Improving a minibinder against a RelE/ParE family toxin

The target was a bacterial type II toxin-antitoxin system RelE/ParE family toxin.

Target sequence: MKPLRFVGSSLDDLRSMPATVRHALGIELMTVQYGGEPRDFKPMKAVGADAYEIRYRDIHGAFRVIYVARLADAVYVLHAFQKKTQKTPKSDIDLAARRYKSIGE

Starting binder sequence: ETKIQRKLKKQMKQYLKIALAPEYDKMSEKEIKKEIKKHLKKFPKDLKKPLKLFYEIELAKEALGIDDDDN

Backbone model:
């Protein structure tokens, strides 16, 4: 079983989301820890070759969690945010990419 | 307490730290144990998939004699 490791403010950002979103994303992250696939996810090559994005939507809006699960020691949660436009903002991609590079250190 | 039970408790605490964010930080160990039991009972559909995967992996490790627990 791989633990979760939260990079930067990603845990606090996730914990600030609405309760239904926290329950749903928390369950998706548990699934990833045990080698399962989220219900809805996609590659995030702009962040890193092995980075992925969990996608969730409910009445509160669209929410995203960018993570890396390929590493043997942990599932790394790089960034959690609400998507307020159809495109993921460059600032969220850039933040996740910086955090991706930091897990190699 | 068995090794698998200890791992499940650790996993459920991680989940509750996210799911019950403002309230979790103020809970005693007793209250956390109570919430774990409540959530395992209350959300069987939501937790079914991750828990099934958890037990499949942990029971397989036990059967093969694999111990990846640091203590």
């Amino acid at each position: 079983m791989k633990p979760l490791r939260f990079v930067g403010s990603s845990l606090d950002d996730l914990r600030s989301m609405p309760a239904t979103v926290r329950h749903a994303l928390g369950i998706e992250l548990m699934t990833v820890q045990y080698g399962g696939e989220p219900r809805d996810f996609k590659p995030m090559k702009a962040v890193g070759a092995d980075a992925y994005e969990i996608r969730y939507r409910d009445i509160h809006g669209a929410f995203r969690v960018i993570y890396v699960a390929r590493l043997a020691d942990a599932v790394y949660v790089l960034h959690a945010f609400q998507k307020k436009t159809q495109k993921t903002p460059k600032s969220d991609i850039d933040l996740a990419a910086r955090r991706y590079k930091s897990i190699g250190e | 307490e068995t090794k698998i039970q200890r791992k499940l408790k650790k996993q459920m605490k991680q989940y509750l730290k996210i799911a019950l964010a403002p309230e979790y930080d103020k809970m005693s160990e007793k209250e956390i144990k109570k919430e774990i039991k409540k959530h395992l009972k209350k959300f069987p559909k939501d937790l079914k998939k991750p828990l099934k995967l958890f037990y499949e992996i942990e029971l397989a490790k036990e059967a093969l004699g694999i111990d990846d627990d640091d203590n």

All structures and outcomes here were computed rather than measured, so each verdict on binding is a prediction drawn from a model of the interface.

The first variant made the swap Leu53→Ile in the binder's fourth helix, where leucine grazed the target's Thr31, Tyr34 and Gly36. It was predicted to impair binding. Isoleucine brushed only Tyr34, and although binder Pro50 gained contact with that ring, Lys49 lost its packing against target Thr31 and Ile57 its packing against Tyr34. Branching close to the backbone may have unsettled these neighbours. The starting design remained the baseline.

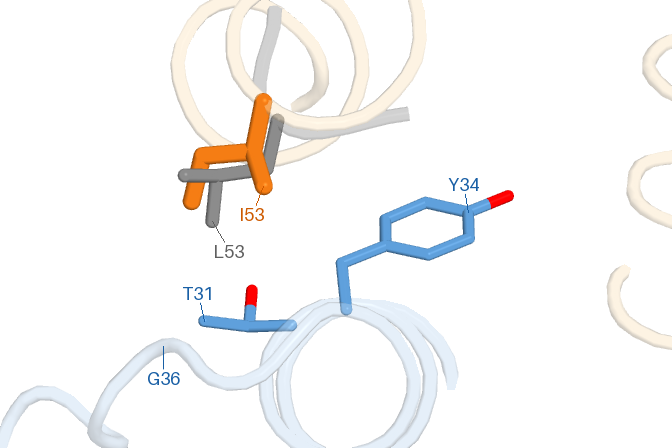
Leu53→Ile near target Thr31, Tyr34 and Gly36, with the old side chain in gray, the new one in orange and the target's residues in blue. Each close-up shows one of several predicted models, with close polar atoms joined by dashes; the text goes by what most predictions agree on, which may be fewer bonds.

Ile18→Tyr changed a residue in the binder's first helix that lay against target Leu14 and Arg22 and made a backbone hydrogen bond to Arg22. This was predicted to be severely damaging, and the swap was dropped. The model could no longer place the binder reliably, so no new contacts could be read. A plausible explanation is that the site had no room for a large ring with a polar tip.

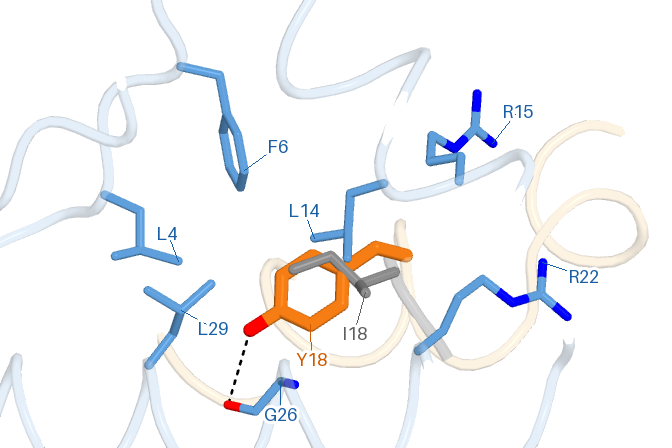
Ile18→Tyr with target Leu4, Phe6, Leu14, Arg15, Arg22, Gly26 and Leu29.

At the start of the binder's second helix, Pro22→Asp replaced a residue with no lasting contact with the target. The variant was predicted to improve binding and became the baseline. Aspartate formed a salt bridge with target Arg15, already paired with binder Asp25, while binder Ile18 extended its packing to target Phe6 and Gly26. The added charge pair probably helped, and aspartate also tends to suit the beginning of a helix.

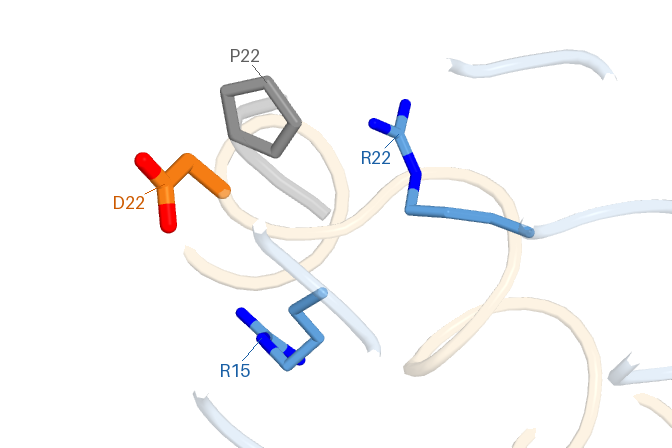
Pro22→Asp with target Arg15 and Arg22.

Leu20→Asp, at the end of the first helix, altered a side chain that only skimmed target Arg22. It was inferior by the score and was set aside. The new aspartate likewise only skimmed Arg22. Binder Asp22 gained a salt bridge to that arginine and Asp46 packed against target Ile27, but Ile18 lost packing with Arg22 and Gly26, and Ala21 lost a backbone hydrogen bond to Arg15. The disturbance around Ile18 apparently outweighed the gains.

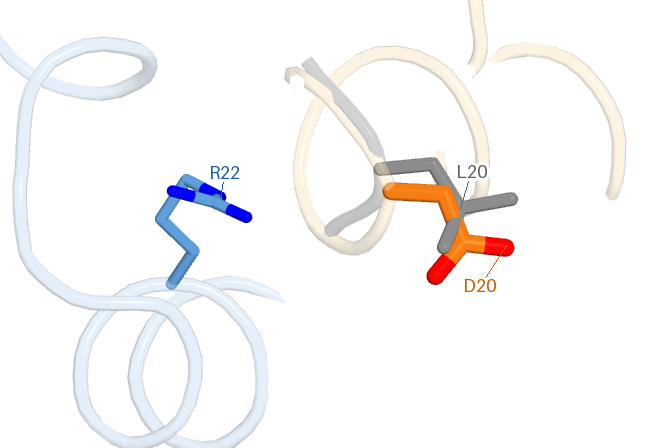
Leu20→Asp beside target Arg22.

In the first helix, Gln11→Arg replaced a residue that packed against target Met30 and Tyr34 and hydrogen-bonded to Gln33 and Tyr34. The prediction was for impaired binding, so the baseline stood. Arginine reached target Met1 and still touched Tyr34, as binder Leu53 now did too, but it gave up Met30 and both hydrogen bonds. A charged group was probably a poor match for these largely nonpolar surroundings.

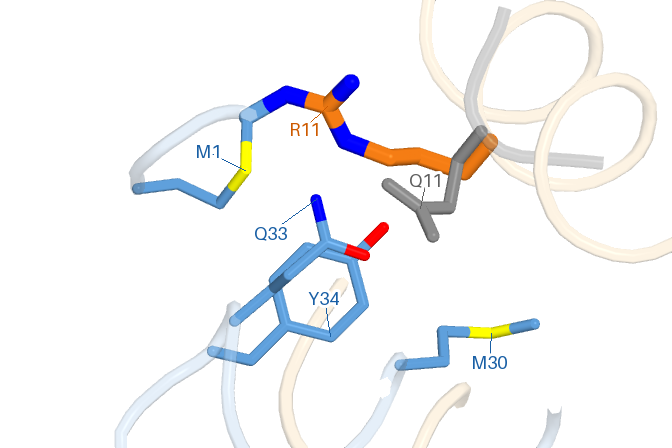
Gln11→Arg among target Met1, Met30, Gln33 and Tyr34.

Gln11→Leu put a hydrocarbon side chain in place of the same glutamine, with its mix of packing and hydrogen bonds. This was predicted to be advantageous, and it joined Asp22 in the baseline. Leucine packed against target Met1, Met30 and Tyr34 together. Binder Glu58 gained packing and a hydrogen bond with Tyr34, while Leu47 lost touch with Met30. Both arginine and leucine gave up the glutamine's hydrogen bonds, so their opposite outcomes suggest that nonpolar fit mattered more here.

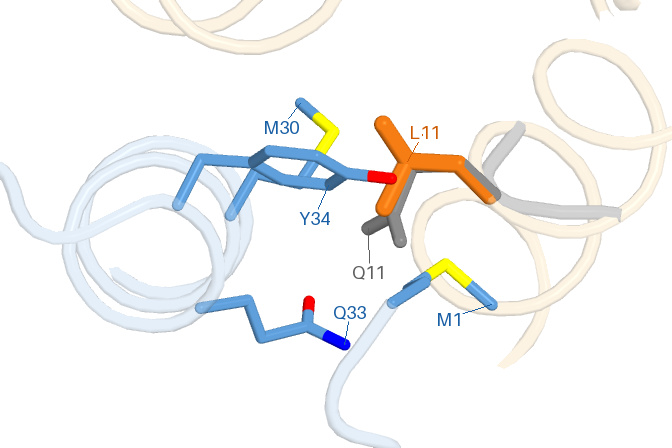
Gln11→Leu among target Met1, Met30, Gln33 and Tyr34.

Phe43→His changed a binder loop residue that rested against target His23. The swap was predicted to be tolerated, with no real gain, and was not carried forward. Histidine kept the His23 contact, and binder Leu47 touched target Met30 again. A smaller, more polar ring seemed able to do the same job.

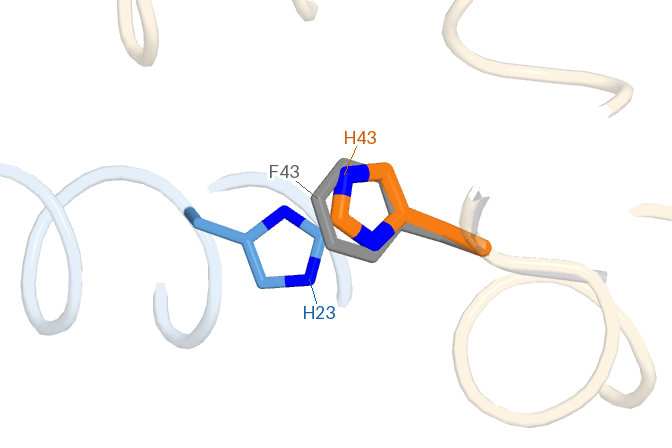
Phe43→His next to target His23.

Lys49→Asn shortened a fourth-helix residue that packed against target Thr31 and hydrogen-bonded to the backbone of Glu37. It was predicted to impair binding greatly and was discarded. Asparagine held no stable contact. Elsewhere, binder Phe43 traded target His23 for Met30 and Leu53 gained Tyr34, but Lys10 lost Met1 and Glu58 lost its hydrogen bond to Tyr34. Asparagine can donate hydrogen bonds, yet it was probably too short to span this gap.

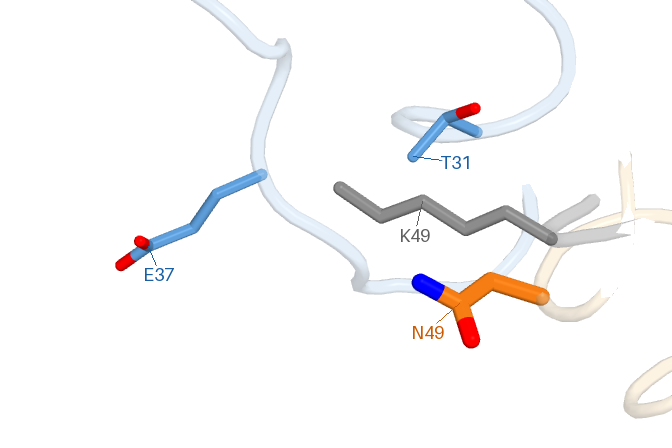
Lys49→Asn with target Thr31 and Glu37.

Further along that helix, Phe54→Arg replaced a ring that lay against target Tyr34. The variant was far inferior by the score, and phenylalanine stayed. Arginine found no consistent partner, and the binder shifted on the target. Binder Phe43 and Asp46 lost interactions with target His23, Phe43 moved to Met30, and Lys7 replaced Lys10 against Met1. Such widespread changes suggest that the aromatic contact had helped hold the whole binder in position.

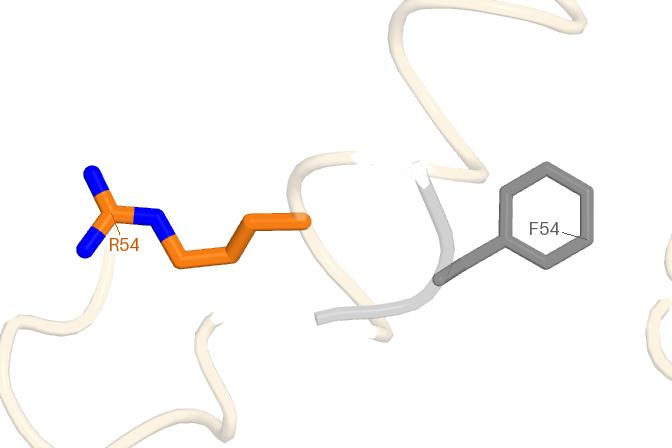
Phe54→Arg, with the old binder laid onto the new pose and no target residue close enough to be drawn.

Ile18→Asp returned to the isoleucine that, in this baseline, packed against target Phe6, Leu14, Arg22 and Gly26 and kept its backbone bond to Arg22. The swap was predicted to be highly damaging and was not kept. As with tyrosine, no trustworthy binding arrangement emerged. Burying a carboxylate among nonpolar groups is costly, even with arginines nearby. Together, the two results suggest that this site selected for both size and nonpolar character.

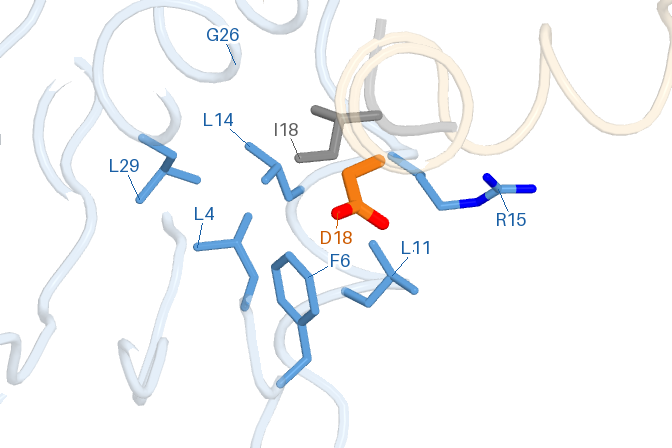
Ile18→Asp laid onto the earlier design's pose, with target Leu4, Phe6, Leu11, Leu14, Arg15, Gly26 and Leu29.

Lys49→Gly removed the side chain that reached target Thr31 and the Glu37 backbone. Predicted binding was much impaired, leaving the baseline unchanged. Glycine made no lasting contact, and binder Lys10 again came away from target Met1. Glycine can destabilize a helix, but the similar result with asparagine pointed to the lost lysine interactions as a shared cause.

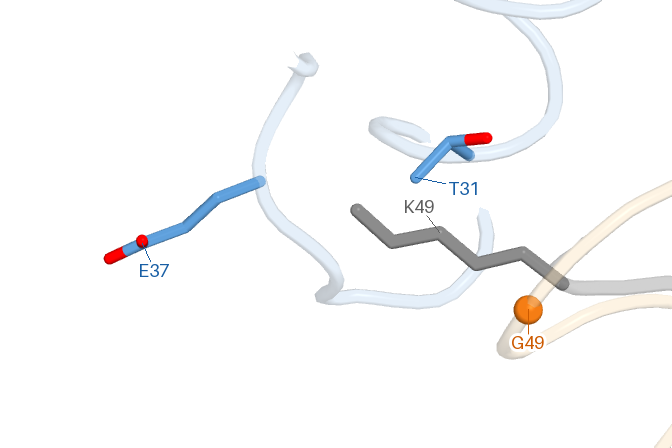
Lys49→Gly with target Thr31 and Glu37.

Leu47→Phe enlarged a fourth-helix residue that by then packed only against target Ile27. The variant was superior by the score and became the baseline, retaining Leu11 and Asp22. Phenylalanine touched both Ile27 and Met30, with no other contacts changing. Its broad, flat ring probably covered this nonpolar face of the target helix more fully than leucine could.

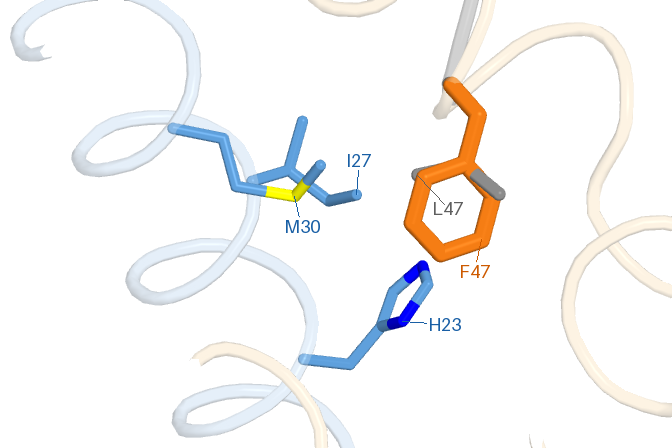
Leu47→Phe with target His23, Ile27 and Met30.

Phe47→Tyr then added a hydroxyl to the ring lying across target Ile27 and Met30. This was predicted to impair binding, and Phe47 was retained. Tyrosine touched the same two residues, so the contacts did not explain the difference. One possibility is that the hydroxyl was partly shielded from water without gaining a hydrogen-bond partner.

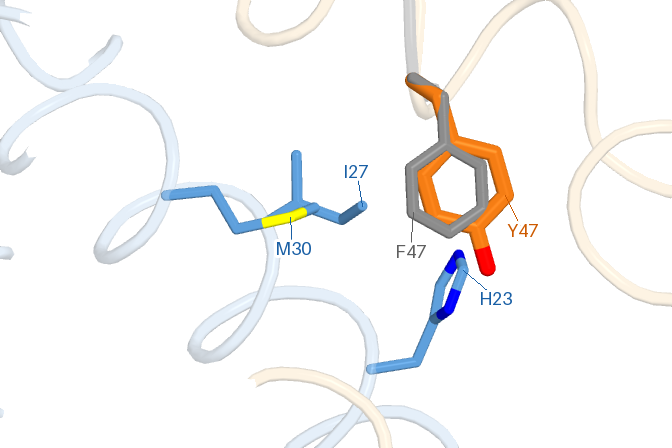
Phe47→Tyr with target His23, Ile27 and Met30.

Ile57→Thr placed a smaller, more polar residue at a fourth-helix position that touched target Tyr34. The score was essentially unchanged, and the baseline kept isoleucine. Threonine preserved the contact, perhaps because it shares isoleucine's branched shape and still offers a methyl group to the ring.

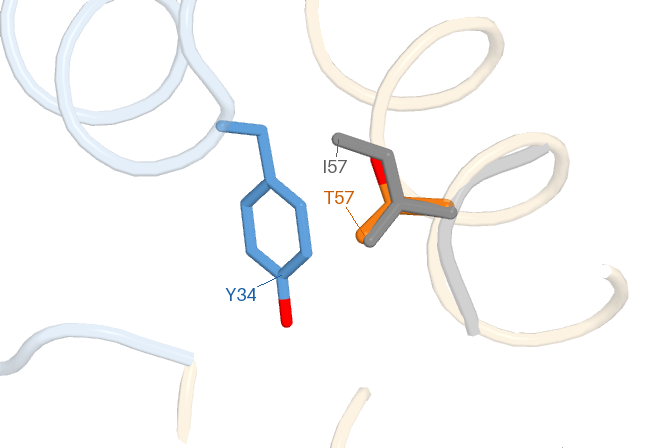
Ile57→Thr beside target Tyr34.

Lys49→Leu put a nonpolar side chain where lysine packed against target Thr31 and bonded to the Glu37 backbone. It was predicted to be very damaging and was dropped. Leucine held neither contact. Binder Ile18 lost target Gly26, and Phe43 and Asp46 lost interactions with His23, while Lys7, Ala19 and Phe43 gained packing against Met1, His23 and Ile27, respectively. Nonpolar bulk apparently could not replace lysine's reach and hydrogen-bonding tip.

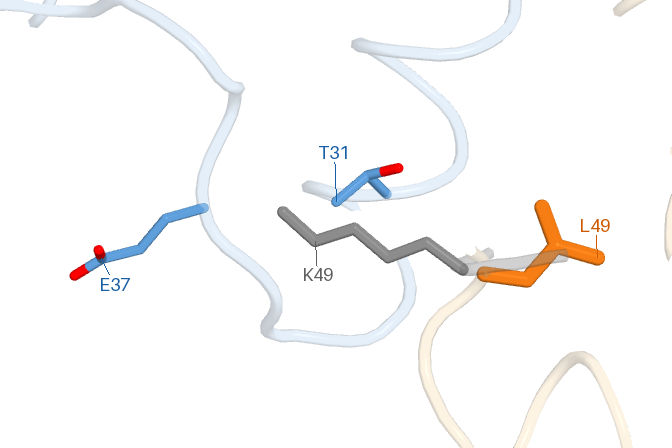
Lys49→Leu with target Thr31 and Glu37.

Phe43→Tyr added a hydroxyl to the loop ring that leaned on target His23. It was predicted to be neutral and was not adopted. The His23 contact persisted, as it had with histidine. Unlike position 47, this site seemed indifferent to a polar group on the ring, possibly because it was more open to water.

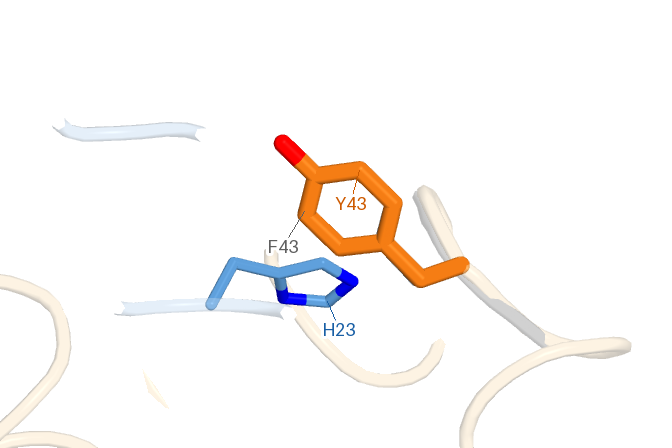
Phe43→Tyr next to target His23.

Lys49→His offered a polar ring in place of the lysine that linked target Thr31 and Glu37. The variant was inferior by the score, so lysine stayed. Histidine kept the packing against Thr31 but lost the hydrogen bond to the Glu37 backbone. The penalty was milder than for asparagine, glycine or leucine, which had lost both, suggesting that each interaction contributed.

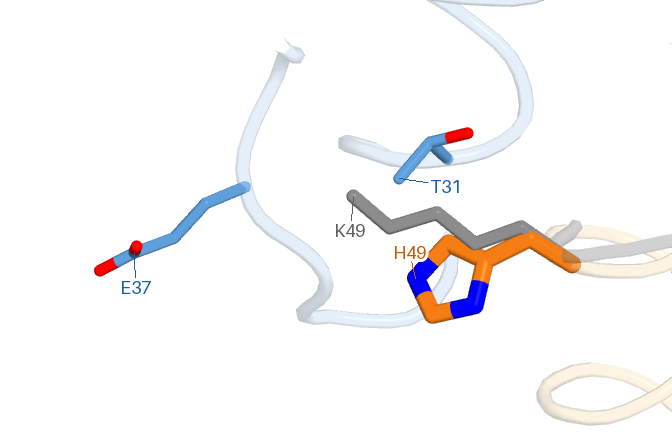
Lys49→His with target Thr31 and Glu37.

In the first helix, Lys10→Arg exchanged one long, positive side chain for another at a position that touched target Met1. The swap was predicted to be tolerated without improving binding, and the baseline was left as it was. Arginine also packed against Met1, so either side chain probably supplied enough hydrocarbon surface.

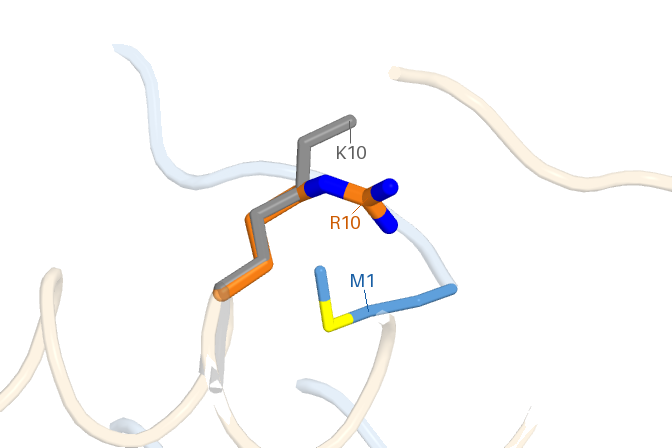
Lys10→Arg beside target Met1.

The best design overall was the baseline carrying Pro22→Asp, Gln11→Leu and Leu47→Phe. It was predicted to bind far better than the starting design, and its interface was modelled with confidence.

Final binder sequence: ETKIQRKLKKLMKQYLKIALADEYDKMSEKEIKKEIKKHLKKFPKDFKKPLKLFYEIELAKEALGIDDDDN

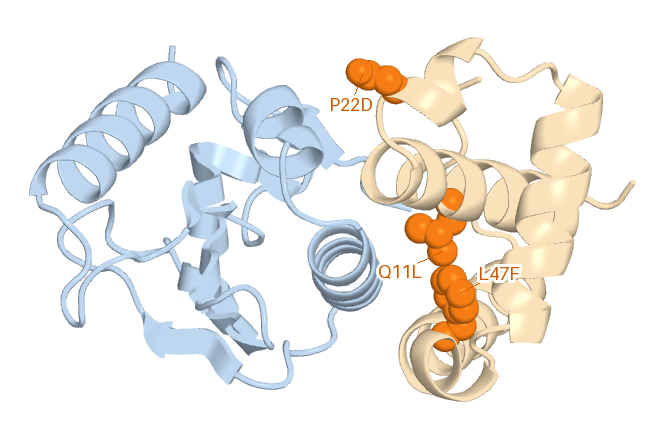
The whole final complex, with the target in pale blue, the binder in pale orange and the side chains that differ from the start as orange spheres.

Taken together, the predictions favored nonpolar coverage of the target helix bearing Ile27, Met30 and Tyr34. That meant leucine at binder position 11, phenylalanine rather than leucine or tyrosine at 47, and keeping the Phe54 ring against Tyr34. Binder Tyr15 and Pro50 also covered this helix, though neither was varied. At position 18, the predictions favored a medium-sized nonpolar side chain, isoleucine, against target Phe6, Leu14, Arg22 and Gly26.

The favored polar residues were those that reached a specific partner. Binder Asp22 joined Asp25 in pairing with target Arg15, and Lys49, long enough to lie against Thr31 and bond to the Glu37 backbone, outperformed every replacement tried. Positions 10, 43 and 57 accepted side chains of similar shape with no predicted gain.

The predictions argued against charge at binder positions 11, 18 and 54, a bulky ring at 18, a hydroxyl on the ring at 47 and a shorter side chain at 49. They also favored leaving Leu20 and Leu53 alone: both had little direct contact with the target, yet the swaps tried there disturbed neighbouring contacts and weakened predicted binding.